Design review: a three-helix minibinder for a Serratia tail fiber assembly protein

The target was a tail fiber assembly protein from Serratia, possibly a single domain of it. Proteins of this family help phage tail fibers fold and assemble.

Target sequence: MRGADSQGLPCWVDIPPPSKAQAVEAAKIDKSQRLALATKKIAPLQDAQELGIVSADEQAQLLAWKRYRVLINRIDAEVAPNIDWPPVPEA

The binder was a minibinder of 77 residues.

Starting sequence: SVLSDEEYKRRLKRIGLELLRIGAEVYKELKKKGFSKEEIFNVVEKIFGEILFRKGYSSIDPSEILEQFRRWLEAQD

Here is the predicted structure of the unmutated complex.
Amino acid sequence: MRGADSQGLPCWVDIPPPSKAQAVEAAKIDKSQRLALATKKIAPLQDAQELGIVSADEQAQLLAWKRYRVLINRIDAEVAPNIDWPPVPEA
Amino acid sequence: SVLSDEEYKRRLKRIGLELLRIGAEVYKELKKKGFSKEEIFNVVEKIFGEILFRKGYSSIDPSEILEQFRRWLEAQD
Repeated sequence: MRGADSQGLPCWVDIPPPSKAQAVEAAKIDKSQRLALATKKIAPLQDAQELGIVSADEQAQLLAWKRYRVLINRIDAEVAPNIDWPPVPEA
Repeated sequence: SVLSDEEYKRRLKRIGLELLRIGAEVYKELKKKGFSKEEIFNVVEKIFGEILFRKGYSSIDPSEILEQFRRWLEAQD
């Protein structure tokens, strides 16, 4: 997609990679945000499970968010920018 | 996991092109509804951020992709 395409859509111009320091800092913030999101999603699902009122759908969501939190916690921000972040669970 | 520099660059181009295409479609739809370029840019900025976060590309700084979209947007009539 160099130059204008035949449909007038935006063309891609290659972007240089960020500095190592910038990438590591962004990754630390990103990791923290993803862990906080996972914890927020897990809390009410965990409560439902502990009370014995968890639905099958809620149990699947709980497992997906717990798996996600484990994977995110294992990511080392110091290897940025070349991190392969797992996608956020669907729900 | 760790991406090679080449794989990082390929993913950046792939997602960048998809985001730019989505932005152009949002422009076409919102222009019909009478939205200004500034309003459209703000909507596109939110959409780009959400997509990058959900698809696991949030270490990519959207500002350069947004700048490429902004340049295209300003050239539209």

The site considered here joined one face of the target's helices (Q22, A23, A26, D30, R34, L37 and V79) to two loop stretches, one running from G3 to P18 and the other from P81 to A91. It was rich in proline and carried two exposed tryptophans, W12 and W85. Its charges were few: D30, D84 and E90 were negative, R34 positive. Structures and outcomes alike were computed; nobody has measured whether any of these designs binds. Each trial altered the best design so far, called the incumbent, and a variant took its place only if it was predicted to bind better. For the starting design, the model gave no dependable placement on the target.

Trial 1. The mutations were S1Y, in the opening loop, and G16L, in helix 1. With no reliable pose, the old contacts of both residues were unknown. Swapping in S1Y/G16L was predicted to give a weaker binder, so the starting design remained the incumbent. The variant had no reliable pose either. Both mutations added bulk, but no contacts were available to explain the result.

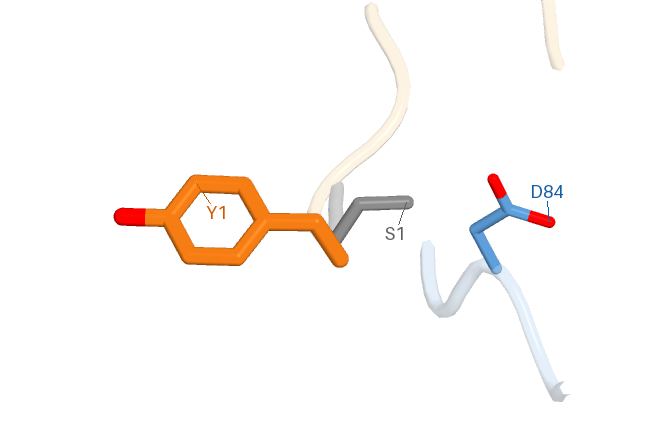
S1Y beside target residue D84, with the old side chain in gray, the new one in orange and the target in blue. The close-ups each come from a single predicted structure, whose polar contacts are dashed; the text goes by what most predictions agree on, which may be fewer bonds.

Trial 2. K33Q, in helix 1, was joined by D61T, in helix 3. Again, nothing dependable was known of the old contacts. With K33Q/D61T in place, the binder was predicted to outbind the incumbent, and it became the new one. The model now placed the binder clearly, yet neither Q33 nor T61 held a steady contact with the target. Any benefit was probably indirect, and the contacts did not show its source.

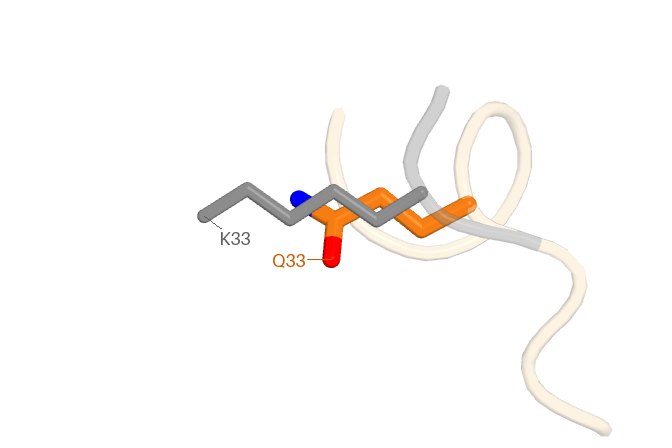
K33Q, with no target residue close enough to be drawn.

Trial 3. A24L, in helix 1, was paired with F53L, in helix 2. In the incumbent, A24 rested against target P10. F53 packed against R34, L37 and V88, and its backbone hydrogen-bonded to R34. A24L/F53L was predicted to impair binding severely, and the incumbent stayed. The variant had no reliable pose. Leucine is nonpolar but not aromatic, so loss of the ring at 53 may have mattered; the added bulk at 24 could equally have contributed.

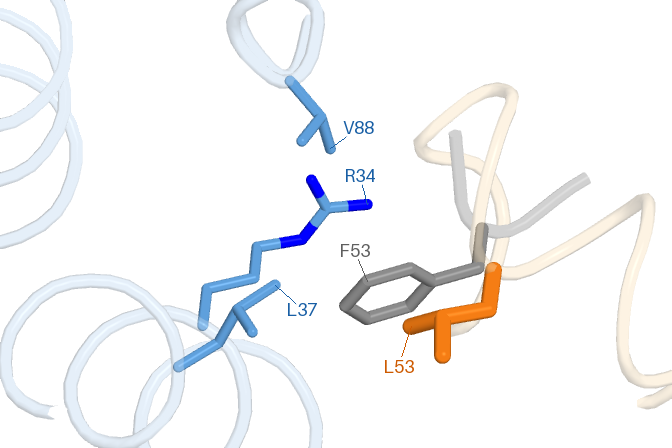
F53L beside target residues R34, L37 and V88.

Trial 4. Both mutations fell in helix 1: D5N and G16W. D5 had hydrogen-bonded to target N82, while G16 sat only loosely near W12. The predicted verdict on D5N/G16W was strongly destabilizing for binding, and the incumbent was kept. No dependable pose remained. Tryptophan is far larger than glycine and may have crowded the spot near W12, although the loss of charge at position 5 could not be ruled out.

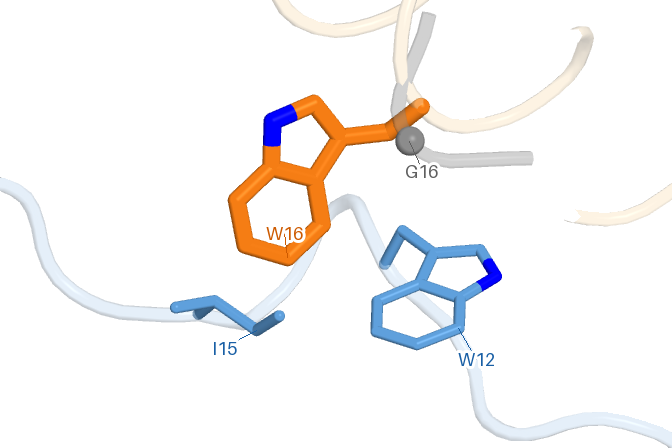
G16W beside target residues W12 and I15.

Trial 5. Y57K changed the loop before helix 3, and Q68I changed helix 3 itself. The backbone of Y57 had hydrogen-bonded to R34. Q68 had packed on W12 and V13, and its side chain had hydrogen-bonded to the backbone of V13. Swapping in Y57K/Q68I was predicted to leave a far weaker binder, so the incumbent held. The pose was lost. Isoleucine can pack but cannot replace glutamine's side-chain hydrogen bond, a possible reason, though Y57K was never tested apart from it.

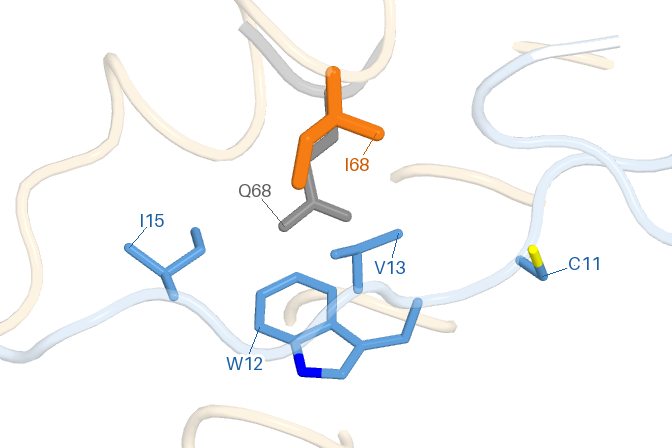
Q68I laid onto the earlier design's pose, beside target residues C11, W12, V13 and I15.

Trial 6. Three mutations came together: F53E in helix 2, with S59H and I60W in helix 3. F53 had its contacts with R34, L37 and V88. S59 had hydrogen-bonded to D30 through both backbone and side chain, and I60 had packed on P18, Q22 and A26. With F53E/S59H/I60W in place, the binder was predicted to underperform the incumbent by a wide margin, and the incumbent stayed. No reliable pose emerged. Glutamate put a charge where a nonpolar ring had been, but the three effects could not be separated.

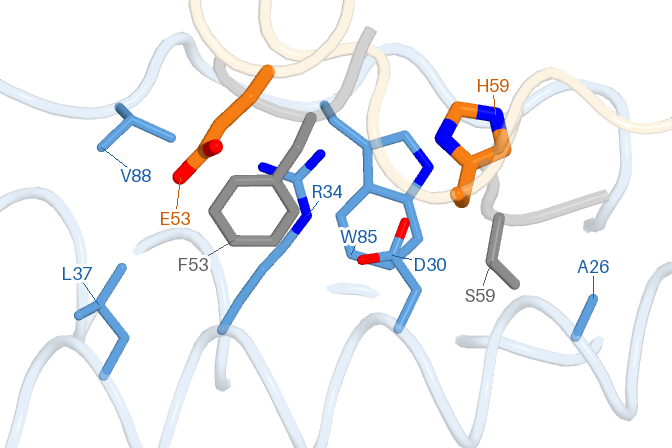
F53E and S59H beside target residues A26, D30, R34, L37, W85 and V88.

Trial 7. The pair was S58G, in the loop before helix 3, and R71Y, near the end of that helix. S58 had hydrogen-bonded to D30, whereas R71 had only brushed target R2. S58G/R71Y was predicted to impair binding, and the incumbent was retained. The variant lacked a dependable pose. Glycine has no side chain with which to hydrogen-bond to D30, which may have contributed, but R71Y clouded the comparison.

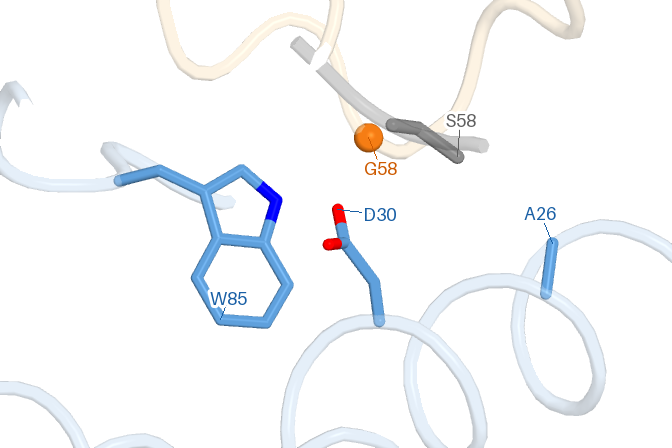
S58G beside target residues A26, D30 and W85.

Trial 8. L3K, in the opening loop, came with I65W, in helix 3. L3 had paired backbone to backbone with N82 and had packed on N82, I83 and D84. I65 had packed on W12. The predicted verdict on L3K/I65W was strongly destabilizing for binding, so the incumbent stood. The pose could not be trusted. Lysine replaced a nonpolar side chain with a charged one, and tryptophan added bulk; either might have disturbed the fit.

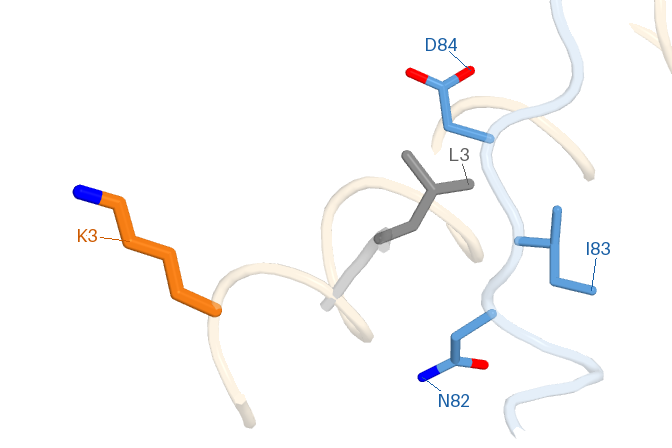
L3K laid onto the earlier design's pose, beside target residues N82, I83 and D84.

Trial 9. The mutations were V2T in the opening loop, Y8I in helix 1 and Q68V in helix 3. V2 had packed on V79 and N82, and Y8 on P81. Q68 had its packing on W12 and V13 and its side-chain bond to the backbone of V13. Swapping in V2T/Y8I/Q68V was predicted to yield a far weaker binder, and the incumbent remained. No clear pose was found. Like isoleucine, valine cannot make glutamine's hydrogen bond, but the other two changes shared the outcome.

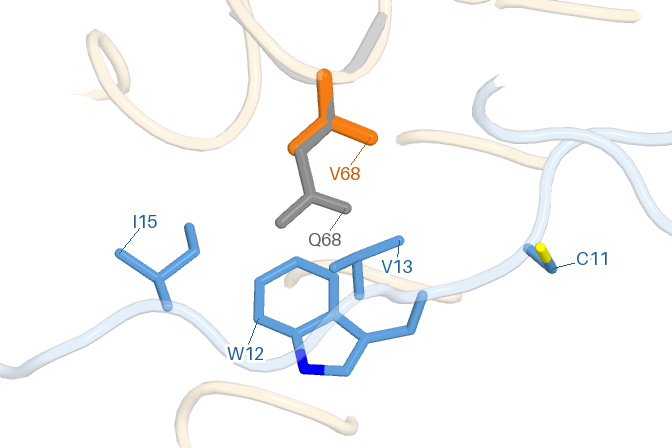
Q68V laid onto the earlier design's pose, beside target residues C11, W12, V13 and I15.

Trial 10. F53Q, in helix 2, was combined with G56V, in the loop that follows. F53 had packed on R34, L37 and V88; G56 had lain loosely against R34, W85, P86 and P87. With F53Q/G56V in place, the binder was predicted to fall far short of the incumbent, which stayed. Again the pose was lost. Glutamine is polar and lacks a ring, which may suit this nonpolar patch poorly, while valine added bulk at 56.

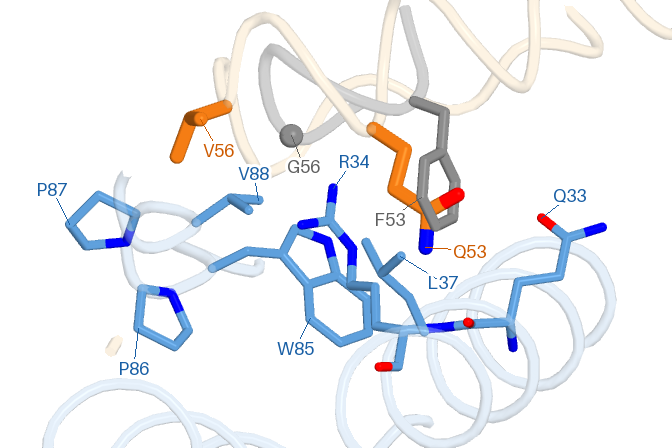
F53Q and G56V beside target residues Q33, R34, L37, W85, P86, P87 and V88.

Trial 11. F53V, in helix 2, was tried with Q68M, in helix 3. The residues replaced were the ones that had packed on R34, L37 and V88 and on W12 and V13, respectively. F53V/Q68M was predicted to impair binding greatly, and the incumbent was kept. The variant had no trustworthy pose. Valine is smaller than phenylalanine and not aromatic, and methionine lacks glutamine's hydrogen-bonding group, so either loss could have weighed.

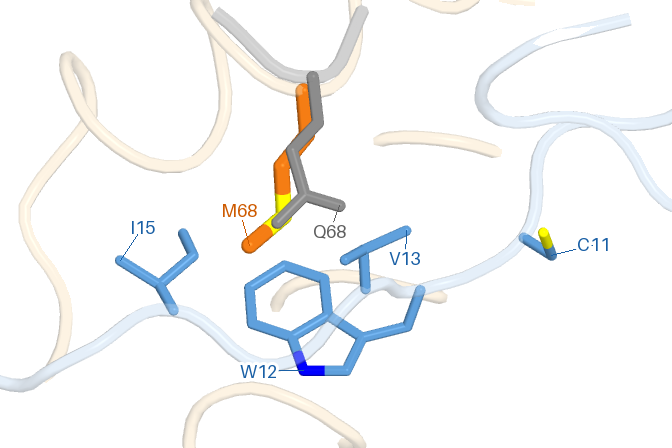
Q68M laid onto the earlier design's pose, beside target residues C11, W12, V13 and I15.

Trial 12. G49A, in helix 2, accompanied E64Q, in helix 3. G49 had no steady contact with the target, and E64 had packed on I15. The predicted verdict on G49A/E64Q was stabilizing for binding, and this variant became the incumbent. Q64 still packed on I15, and A49 remained free of steady contact. An uncharged side chain may sit more comfortably beside isoleucine, though G49A could also have helped.

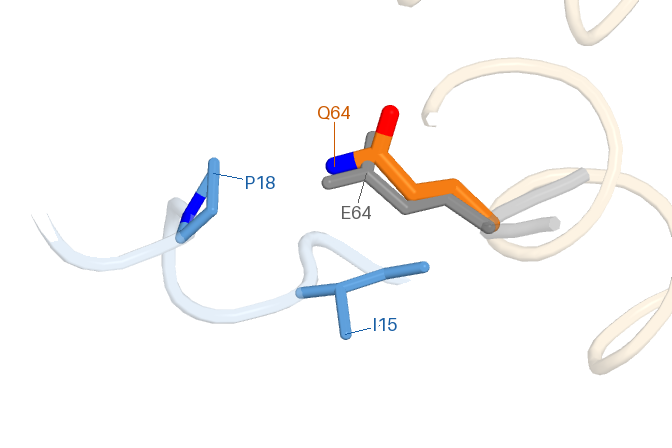
E64Q beside target residues I15 and P18.

Trial 13. G56N, in the loop after helix 2, was paired with S59R, in helix 3. G56 had lain loosely near R34, W85, P86 and P87, and S59 had hydrogen-bonded to D30 through backbone and side chain. Swapping in G56N/S59R was predicted to produce a far weaker binder, so the incumbent stayed. Its pose was not dependable. Arginine's charge should have suited D30, so charge alone did not explain the result; added bulk at either position might.

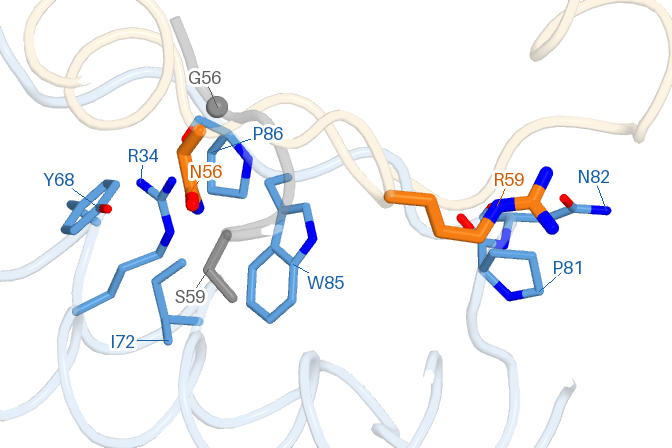
G56N and S59R laid onto the earlier design's pose, beside target residues R34, Y68, I72, P81, N82, W85 and P86.

Trial 14. V2I, in the opening loop, came with E67Q, in helix 3. V2 had packed on V79 and N82, while E67 had made no steady contact. With V2I/E67Q in place, the binder was predicted to match the incumbent, which was not replaced. I2 kept its packing on V79 but lost N82, and Q67 stayed clear of the target. Isoleucine is nonpolar like valine, which probably preserved the main contact.

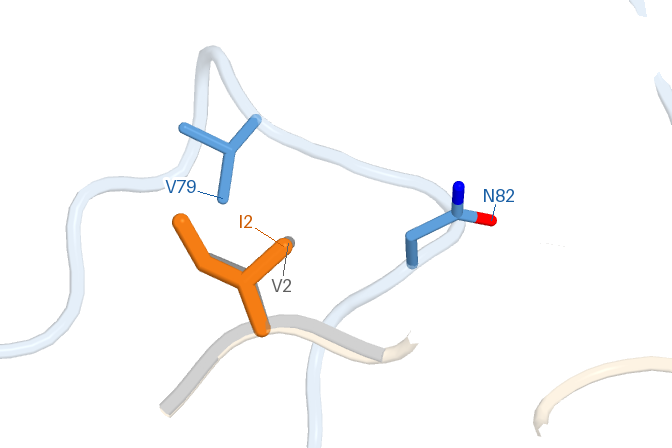
V2I beside target residues V79 and N82.

Trial 15. Two neighbors in helix 3 changed: Q64S and I65T. Q64 had packed on I15 and I65 on W12. Q64S/I65T was predicted to impair binding, and the incumbent held. S64 still packed on I15, but T65 only grazed W12. Threonine is more polar than isoleucine and offers less nonpolar surface to tryptophan, a likely part of the loss, although serine's smaller size may have added to it.

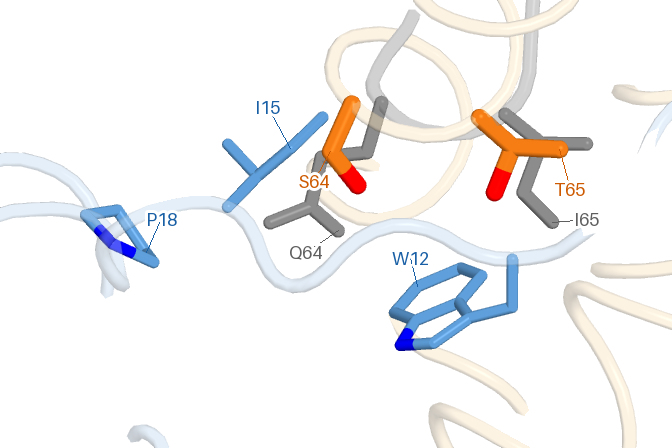
Q64S and I65T beside target residues W12, I15 and P18.

Trial 16. S59Y and I60L were adjacent in helix 3. S59 had held D30 by backbone and side chain; I60 had packed on P18, Q22 and A26. The predicted verdict on S59Y/I60L was neutral for binding, and the incumbent stayed. Y59 kept the backbone bond to D30 and packed on A26 and I29, while L60 kept P18 and A26. Elsewhere, L3 lost its packing on I83 and S58 its bond to D30. Tyrosine's new packing may have offset the lost hydrogen bonds.

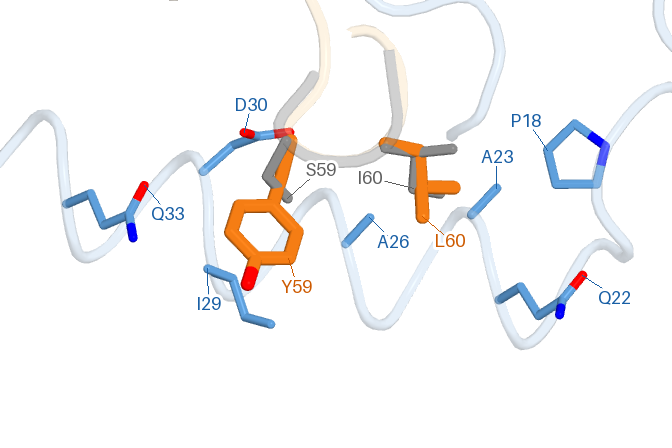
S59Y and I60L beside target residues P18, Q22, A23, A26, I29, D30 and Q33.

Trial 17. L17E, in helix 1, was joined by N42K and K55R, both in helix 2. L17 had packed on C11 and W12, N42 had no steady contact, and K55 had only skimmed P87. Swapping in L17E/N42K/K55R was predicted to make a stronger binder, and it became the incumbent. E17 merely grazed W12, K42 stayed free, and R55 lightly touched W85 and P87. L20 now packed on C11, perhaps making up for some of the packing lost at 17. The contacts did not show which mutation helped.

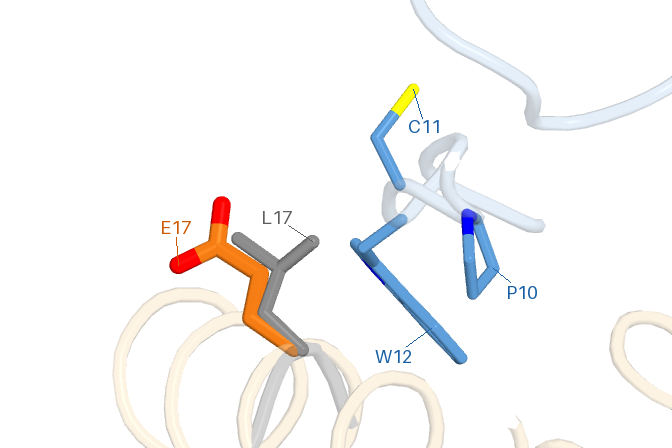
L17E beside target residues P10, C11 and W12.

Trial 18. Y27R, in helix 1, was combined with P62E, in helix 3. Neither old residue had a steady contact with the target. With Y27R/P62E in place, the binder was predicted to outbind the incumbent, and it took over. The new side chains also made no steady contact. Elsewhere, Y8 gained N82, E17 packed on W12 and I60 reached A23, while L12 lost I15 and S58 lost D30. The gain therefore looked indirect, and its cause stayed open.

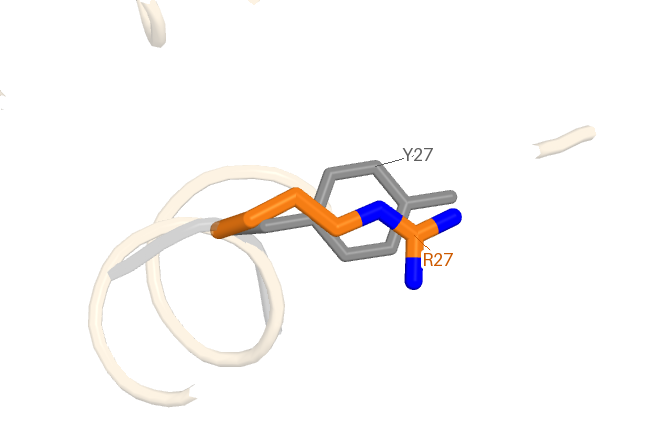
Y27R, with no target residue close enough to be drawn.

Trial 19. E38K, in helix 2, was tried with R70K, in helix 3. Neither E38 nor R70 had made steady contact with the target. E38K/R70K was predicted to have no real effect on binding, and the incumbent stayed. K38 and K70 also remained without steady contact. Reversing the charge at 38 and keeping it at 70 seemed to matter little so far from the interface.

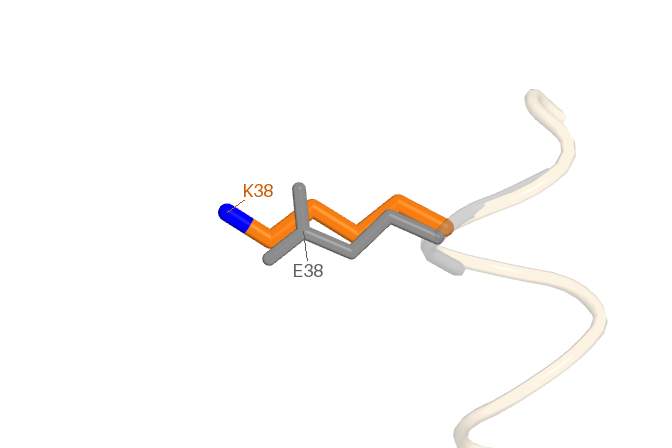
E38K, with no target residue close enough to be drawn.

The best design overall was the one from trial 18, predicted to bind far better than the starting design.

Final sequence: SVLSDEEYKRRLKRIGEELLRIGAEVRKELKKQGFSKEEIFKVVEKIFAEILFRRGYSSITESQILEQFRRWLEAQD

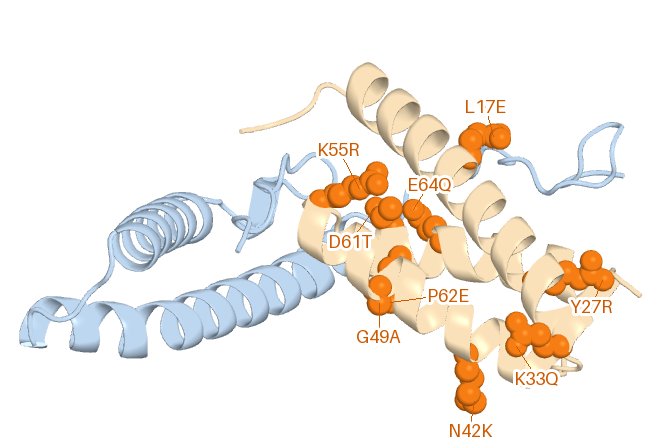
The whole final complex, with the target in pale blue, the binder in pale orange and the side chains that differ from the start as orange spheres.

In the final model, three regions carried the interface. The opening loop ran along N82, I83 and D84, with L3 pairing backbone to backbone. The predictions favored nonpolar side chains here: V2I was tolerated, while V2T and L3K belonged to losing sets. Nearby, R11 formed a salt bridge with D84.

Helices 1 and 3 gathered around W12 and its neighbors. I65 supplied nonpolar packing, and both I65W and I65T fell in losing sets. Q68 is best left as glutamine, which packs and hydrogen-bonds; isoleucine, valine and methionine all accompanied large predicted losses. An uncharged Q64 suited I15. Position 17 did not need a nonpolar residue, since E17 packed on W12 and hydrogen-bonded to its backbone. Bulk at G16 is a risk.

Around R34, L37 and V88, F53 looked like the anchor. Leucine, valine, glutamine and glutamate all came with severe predicted losses, though never alone, so an aromatic ring is the safest choice. G56 should stay small, and R54 offered a salt bridge to E90. Near D30, S59 was replaceable by tyrosine alongside I60L, but histidine and arginine appeared in losing sets. The bond from S58 to D30 seemed dispensable, as it vanished in trial 18 without a predicted loss.

Finally, the predictions favor looking beyond direct contacts: several gains came with changes at positions that never touched the target steadily, such as 27, 33, 61 and 62. Most mutations arrived in groups, so single changes at 53, 56 and 68 would be the most useful next test.